User: How does an antibody grip a surface where charged side chains, many of them arginines, mingle with prolines and hydrophobic groups? That is the problem posed by this site on the response regulator receiver domain protein CheY from Pararhodospirillum photometricum.

Target: MHRSTLTLPLCLEALMAQILLVDDVRLVRATLAKFLASVGHEVAQTDSVAAALNHVESHPVHLVITDLWMPEADGRTLIRTLAQRRPRLPVIAITGGSPGITETDSLEVALAAGAVSVLMKPVTRQDLLGAVDQALCSVRESAAR

Starting antibody Fv: VH: QVQLVQSGAEVKKPGSSVKVSCKASGGTFGNDEISWVRQAPGQGLEWMGSIVLNSGATNYAQKFQGRVTITADESTSTAYMELSSLRSEDTAVYYCARTSRTGETHWGQGTLVTVSS VL: DIQMTQSPSSVSASVGDRVTITCRASQGVLFYLNWYQQKPGKAPKLLIYAAVRLASGVPSRFSGSGSGTDFTLTISSLQPEDFATYYCQQDVFKYTFGQGTKVEIK

Predicted starting complex, target first:
Amino acid sequence: MHRSTLTLPLCLEALMAQILLVDDVRLVRATLAKFLASVGHEVAQTDSVAAALNHVESHPVHLVITDLWMPEADGRTLIRTLAQRRPRLPVIAITGGSPGITETDSLEVALAAGAVSVLMKPVTRQDLLGAVDQALCSVRESAAR
Amino acid sequence: QVQLVQSGAEVKKPGSSVKVSCKASGGTFGNDEISWVRQAPGQGLEWMGSIVLNSGATNYAQKFQGRVTITADESTSTAYMELSSLRSEDTAVYYCARTSRTGETHWGQGTLVTVSS
Amino acid sequence: DIQMTQSPSSVSASVGDRVTITCRASQGVLFYLNWYQQKPGKAPKLLIYAAVRLASGVPSRFSGSGSGTDFTLTISSLQPEDFATYYCQQDVFKYTFGQGTKVEIK
């Protein structure tokens, strides 16, 4: 099925989103924000779960991207809380793994918490933008079903 | 088939409170959201707040923060909206509206609340 | 809060006319935009969700378009049962409504 032929113009026209990016590593956060801004997204940045939740309660947000394993913040908690409070808000998890936790385990944990997809570090510009496009278009397709 | 049935009309005095119920049937209770929306006579629709049914998470319009309380009882599939410190401007029809995960919304029949001295 | 502004406030039209109603959001809402129809004494009825999706049972003469901040509801050929008030609503953040557009008989 060539859904991309029939839906590409609509999804492309709709892709200037307000994105919240959550990562405690400043260089990673800045790099990912530049990738997202390069195609016109508006990016807010936070470095903790508490700041992220406060932002979502105070501002419109179309998509959240969060690191899963942060030393001072638990990305799983953020994902789960958002799934409970904002079930129609898509969340993408990013992970490089954690001591004692495999890539497969990290994927399962993120999806069980409610993430719509998971990106493995290192995250390329192409992979990030593709996941964002898919997450935003997937919300539209779920609404249609 | 999704259906929402609201409690009956009420007449209240200024300064009192009103609690309106909205019983949901049909569909999956899950993470659907119940919104409360009011409409004063001859006026437009005004969103007051909402509750996510399975988690109890609430969200309130700033105008009503502190005066409105939205709750849900999952065992009876019923949401409630309580508005306190009533004044004559609160005379309105109060609607509940249930939004599914897909974004489709169904409305209750409305509950007239009249506030008069 | 996101302010939703509808235009026009009212429209006088005849059966068979094309009617266009616009809705502008004060901030981007992507495609999280709904249209409702309301007749006097009745609850609102969903027409369009996700800016462009036709709700179940809604006739195909209704269509929605737009994204971001500017949205349009179009009735391609007005029918007698379409004389009503129409509201837009964003549902991304504290789900505000437009002030309404009344479509009435010319």

Expert: Such a surface calls for a balance of polar partners and nonpolar packing. Every structure and outcome here is computed, with nothing measured in a lab. H: and L: mark the antibody's heavy and light chains, each numbered sequentially, and target residues have no prefix. Each variant is built on and compared with the template, the best design so far.

User: What does H:N31→K/L:Y49→N/L:F93→N do?

Expert: The predicted effect is strongly negative. In CDR-L3, L:F93 lies against the target's E57 to P60, and asparagine trades that packing for a hydrogen bond to the E57 backbone. Framework position L:49 loses its bond to A143, while H:31 still meets P87. Lost aromatic packing is a plausible cause, though no substitution is isolated.

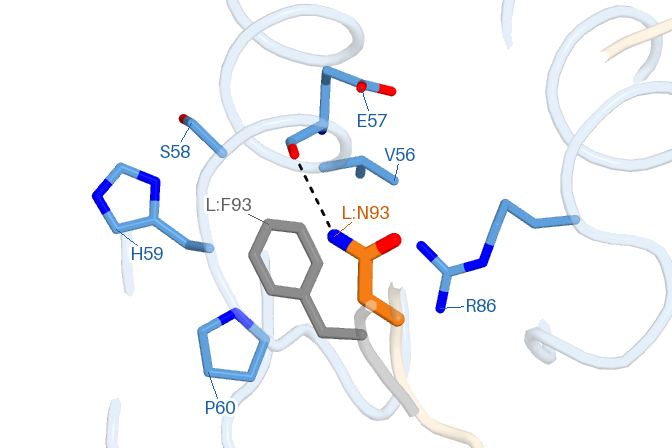
L:F93→N beside target E57 to P60, with the old side chain gray, the new one orange and target residues blue. Dashes in these pictures mark polar contacts in a single prediction; the text goes by what most predictions agree on, which may be fewer bonds.

User: And L:R53→Y/L:F93→Y?

Expert: Predicted binding is about the same. L:Y53, in CDR-L2, rests on A144 as the arginine does. L:Y93 keeps the packing on S58 to P60 and hydrogen-bonds to the E57 and S58 backbones. Such bonds may merely replace bonds to water.

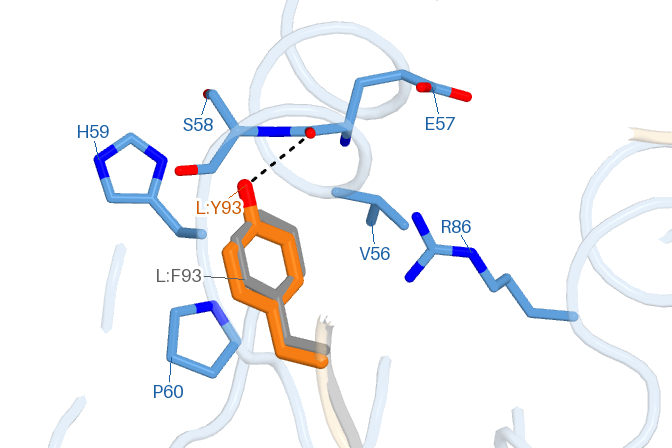
L:F93→Y beside target E57 to P60.

User: What about L:V92→F/L:F93→Y?

Expert: This is a far poorer predicted binder, with no reliable placement on the target. In the template, L:V92 sits against H62 and its backbone bonds to R86. Since L:Y93 is tolerated in the previous variant, crowding by L:F92 is the likelier cause.

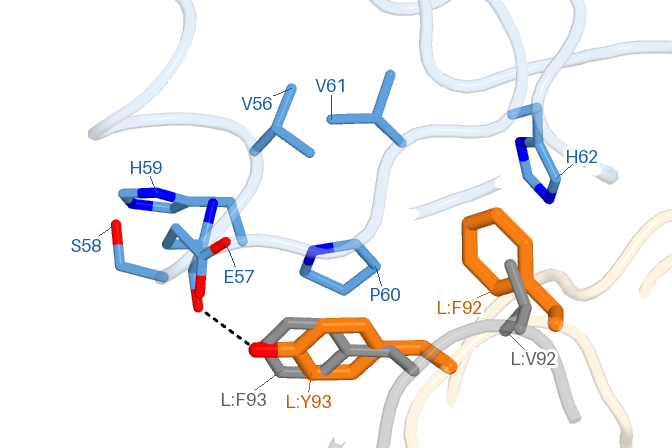
L:V92→F/L:F93→Y near target V56 to H62.

User: How does H:R101→K/L:L30→I fare?

Expert: The predicted effect is neutral. In CDR-H3, either residue at H:101 only grazes P87 and R88. In CDR-L1, L:I30 reaches L15 and A17 as well as H62, and L:Y32 gains a bond to the R88 backbone. Losing the L:Y49 bond to A143 and the L:R53 contact with A144 may offset this.

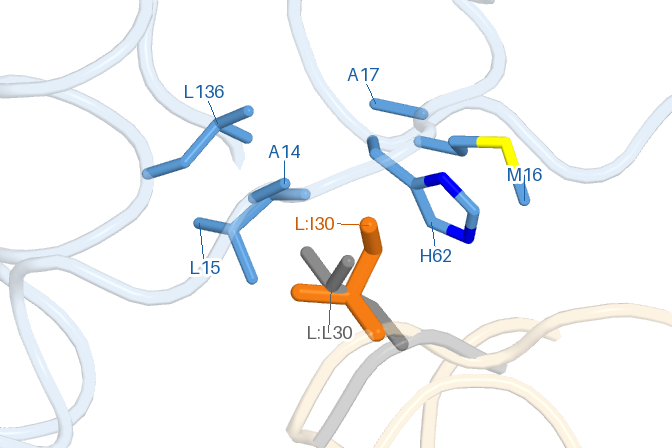
L:L30→I among target L15, A17 and H62.

User: What happens with H:N31→G/L:Y32→W/L:D91→L?

Expert: It is predicted to strengthen binding, and becomes the template. L:W32 lies against R88, whereas the tyrosine meets H62 and V139. L:L91 gives up the aspartate's salt bridge to R88 but bonds to it through the backbone, and L:Y95 gains a bond there too. Arginine's flat charged group suits an aromatic neighbour, so this setting may outweigh the lost charge pair.

Elsewhere, H:G31 largely releases P87, L:Y49 leaves A143, L:Q27 meets P60 and L:F31 meets L10. No single substitution can take the credit.

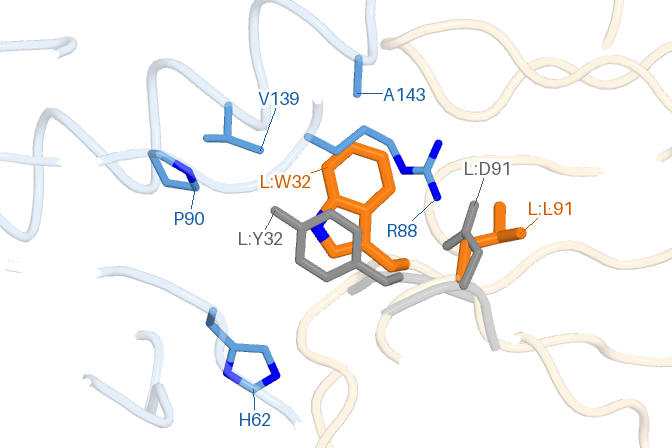
L:Y32→W/L:D91→L near target H62, R88 and V139.

User: What of L:G28→Y/L:F93→I?

Expert: By the model, it is about as likely to bind. L:Y28 keeps the backbone bond to H62, bonds to the M16 backbone and touches M16, Q18 and H62. Against that, L:I93 holds only E57 and S58, L:F31 leaves L10, and L:L91 loses its bond to R88. Gains and losses may cancel.

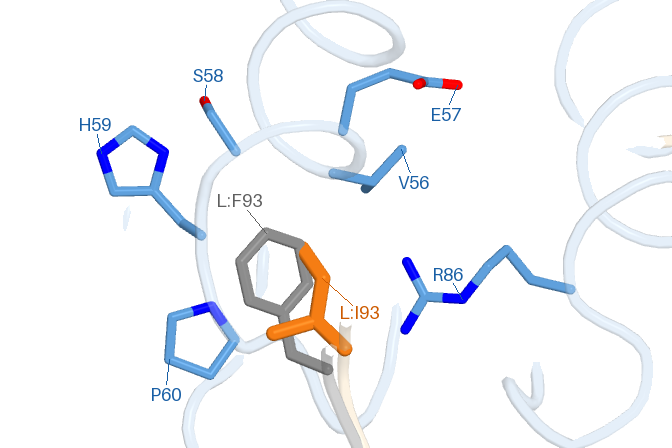
L:F93→I beside target E57 to P60.

User: And H:R101→L/L:F93→L?

Expert: This is a better predicted binder, and both substitutions are carried forward. H:L101 keeps the packing on P87 but lacks the bond that the template's arginine makes to its backbone. L:L93 covers just S58 and H59, dropping E57 and P60. These contacts do not explain the gain, though removing a positive charge near R88 may help.

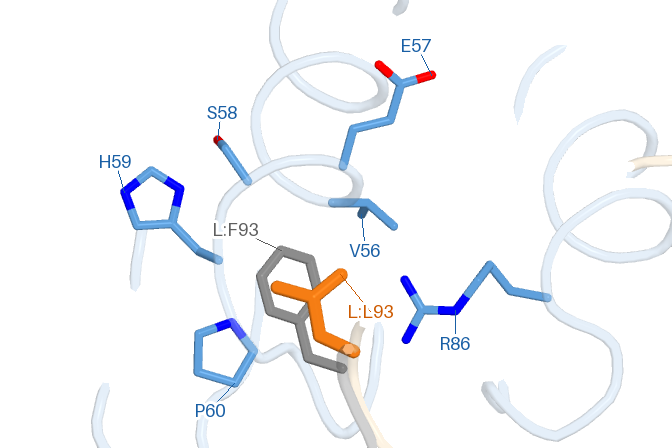
L:F93→L beside target E57 to P60.

User: What does L:R53→M/L:V92→P do?

Expert: It is predicted to weaken binding. Position L:53 is peripheral with either residue. L:P92 retains valine's contacts with P60, H62 and R86, but neighbouring L:L91 loses its backbone bond to R88. Proline's rigid ring may bend the loop unfavorably.

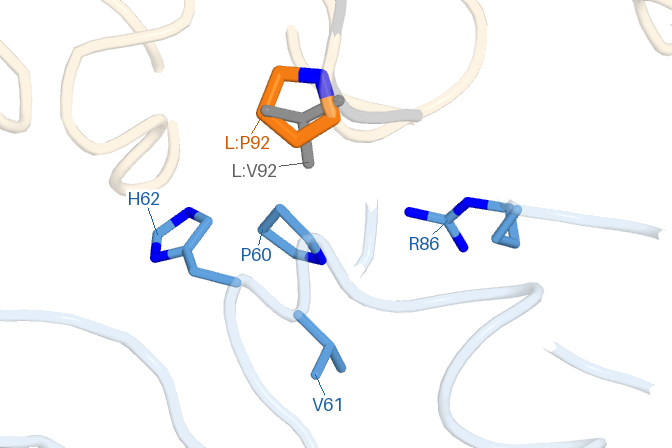
L:V92→P near target P60, H62 and R86.

User: How about H:L101→P/L:W32→Y?

Expert: The predicted effect is negative. H:P101 gives up the packing on P87, and the L:L91 bond to R88 disappears. L:Y32 keeps R88 and V139 while adding H62 and a bond to the R88 backbone, which apparently does not compensate.

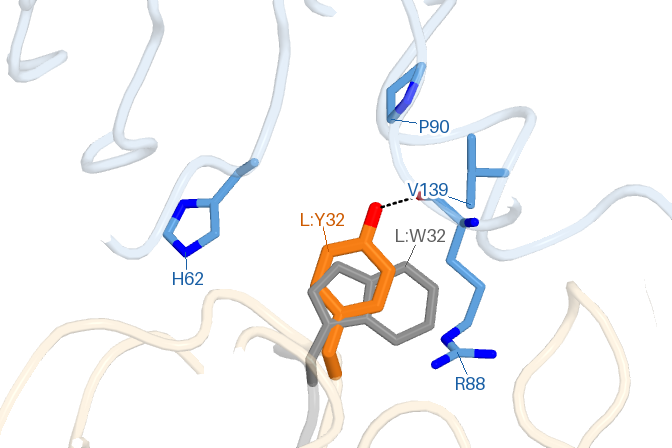
L:W32→Y near target H62, R88 and V139.

User: And L:G28→L/L:V29→G?

Expert: The model finds it much less likely to bind and settles on no dependable complex. In the template, the L:G28 backbone bonds to H62, which L:V29 hardly reaches. Since L:28 tolerates tyrosine, the trouble may be the loss of a valine that supports CDR-L1 from within.

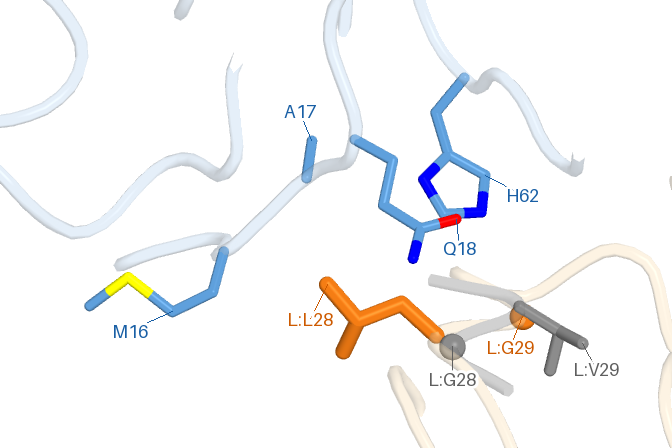
L:G28→L/L:V29→G near target M16, Q18 and H62.

User: What comes of H:G31→N/H:L101→K/L:L91→D?

Expert: It is a much poorer predicted binder. H:N31 finds no lasting contact, and H:K101 loses the packing on P87. L:D91 restores the salt bridge to R88, and light-chain contacts with A143 and A144 return, but L:Y95 loses its bond to R88. The charge pair seems insufficient to make up for these losses.

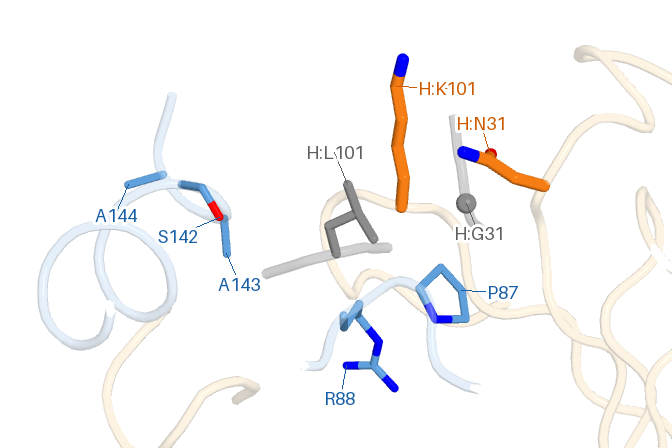
H:G31→N/H:L101→K near target P87, R88 and S142 to A144.

User: What about H:G31→S/L:F31→I/L:L91→F?

Expert: Predicted binding weakens sharply, leaving the binding geometry uncertain. The template's L:F31 lies against R140, and isoleucine offers no comparable flat face. L:F91 might also crowd R88, while H:31 starts with little contact to lose. Their shares cannot be separated.

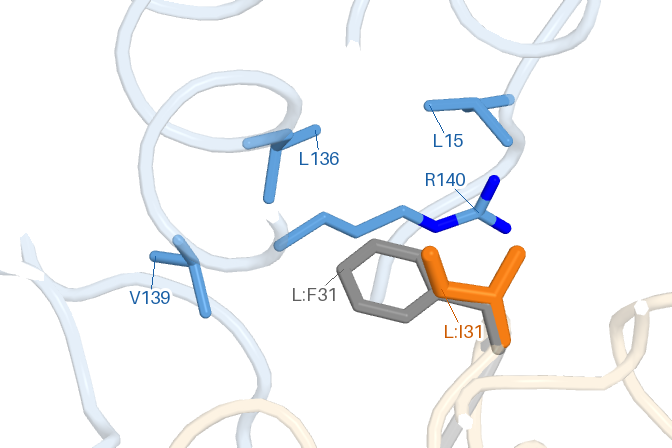
L:F31→I, laid onto the template's pose, near target L136, V139 and R140.

User: How does H:L101→K/L:W32→Y/L:L91→Y compare?

Expert: It is less likely to bind, by the model. H:K101 lets go of P87, L:Y32 shifts from R88 to H62 while keeping V139, and L:Y91 touches R88 without the backbone bond. This again suggests that the template's fit around P87 and R88 matters.

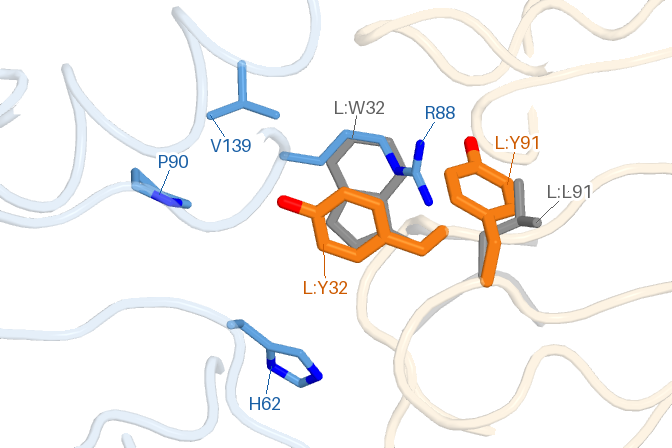
L:W32→Y/L:L91→Y near target H62, R88 and V139.

User: And H:L101→M/H:G103→P?

Expert: The predicted effect is strongly negative, and no trustworthy complex emerges. Methionine is hydrophobic like the leucine on P87, so suspicion falls more on proline. H:G103 only brushes R88, but glycine may permit a CDR-H3 shape that proline cannot adopt.

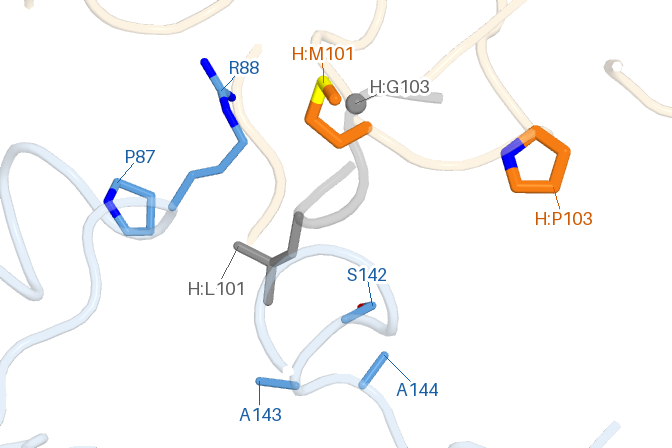
H:L101→M/H:G103→P, laid onto the template's pose, near target P87 and R88.

User: What does H:S100→P/L:F31→N/L:Y95→H do?

Expert: This is a far poorer predicted binder, which the model cannot place reliably. It replaces both the ring against R140 and the tyrosine bonded to R88, and puts proline in CDR-H3 where serine skims R88. Any of these could be responsible.

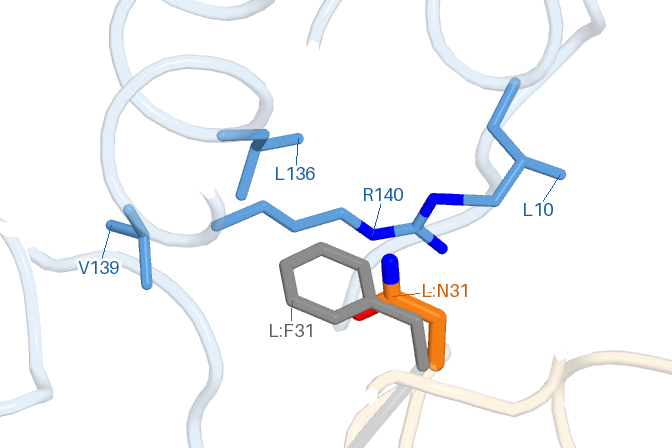
L:F31→N, laid onto the template's pose, near target L10, L136 and R140.

User: What about H:T102→D/H:G103→Q?

Expert: It is predicted to weaken binding greatly, with no clear bound arrangement. Aspartate puts a charge where H:T102 rests on S142, and glutamine adds bulk near R88. The cost of burying that charge, or a distorted loop, might explain it.

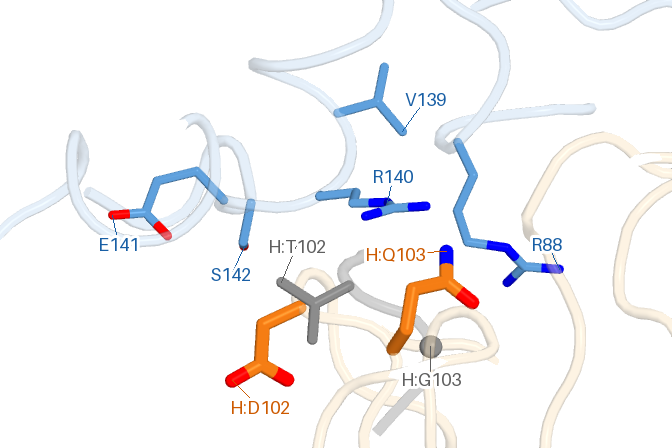
H:T102→D/H:G103→Q, laid onto the template's pose, near target R88 and S142.

User: And H:G103→R/L:F31→L?

Expert: By the model, it is far less likely to bind, and its position is unresolved. Arginine would bring bulk and like charge near R88, while leucine removes the aromatic face from R140. Neither position is ever changed alone, so the blame stays uncertain.

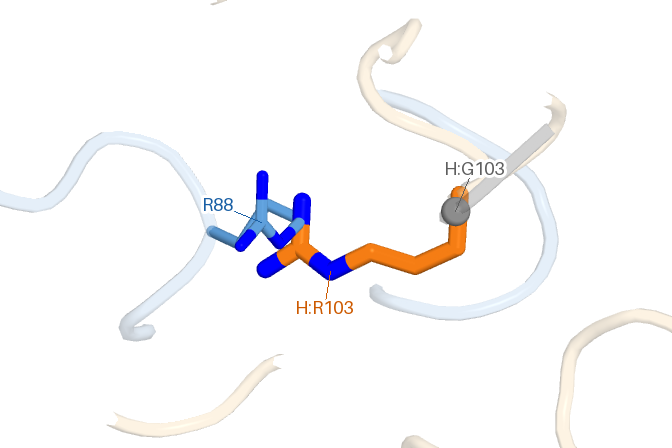
H:G103→R, laid onto the template's pose, near target R88.

User: Which design is best overall?

Expert: It is the template carrying H:N31→G/H:R101→L/L:Y32→W/L:D91→L/L:F93→L, a far better predicted binder than the start, with a confidently modelled interface.

Final design: VH: QVQLVQSGAEVKKPGSSVKVSCKASGGTFGGDEISWVRQAPGQGLEWMGSIVLNSGATNYAQKFQGRVTITADESTSTAYMELSSLRSEDTAVYYCARTSLTGETHWGQGTLVTVSS VL: DIQMTQSPSSVSASVGDRVTITCRASQGVLFWLNWYQQKPGKAPKLLIYAAVRLASGVPSRFSGSGSGTDFTLTISSLQPEDFATYYCQQLVLKYTFGQGTKVEIK

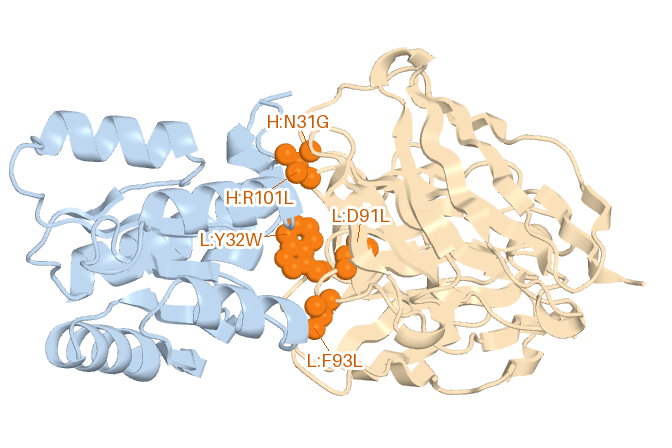
The final complex, with the target pale blue, the binder pale orange and side chains that differ from the start as orange spheres.

User: What does this target want from a binder?

Expert: The predictions favor surrounding R88 with mixed chemistry: the aromatic face of L:W32, hydrogen bonds from L:Y95 and the L:L91 backbone, and a salt bridge from H:E33. Next to it, P87 suits the nonpolar H:V52 and H:L101.

Along S58 to H62, they favor compact valine at L:92 and a hydrophobic or aromatic residue at L:93, with leucine in the best design. An aliphatic L:30 covers L15, A17 and H62, and the ring of L:F31 meets R140. Extra hydrogen bonds at L:28 or L:93 bring no evident predicted gain.

They disfavor variants with phenylalanine or proline at L:92, aromatics at L:91, prolines in CDR-H3, or replacements for L:V29, L:F31 or H:G103. Because these substitutions all come in combinations, each preference remains an inference.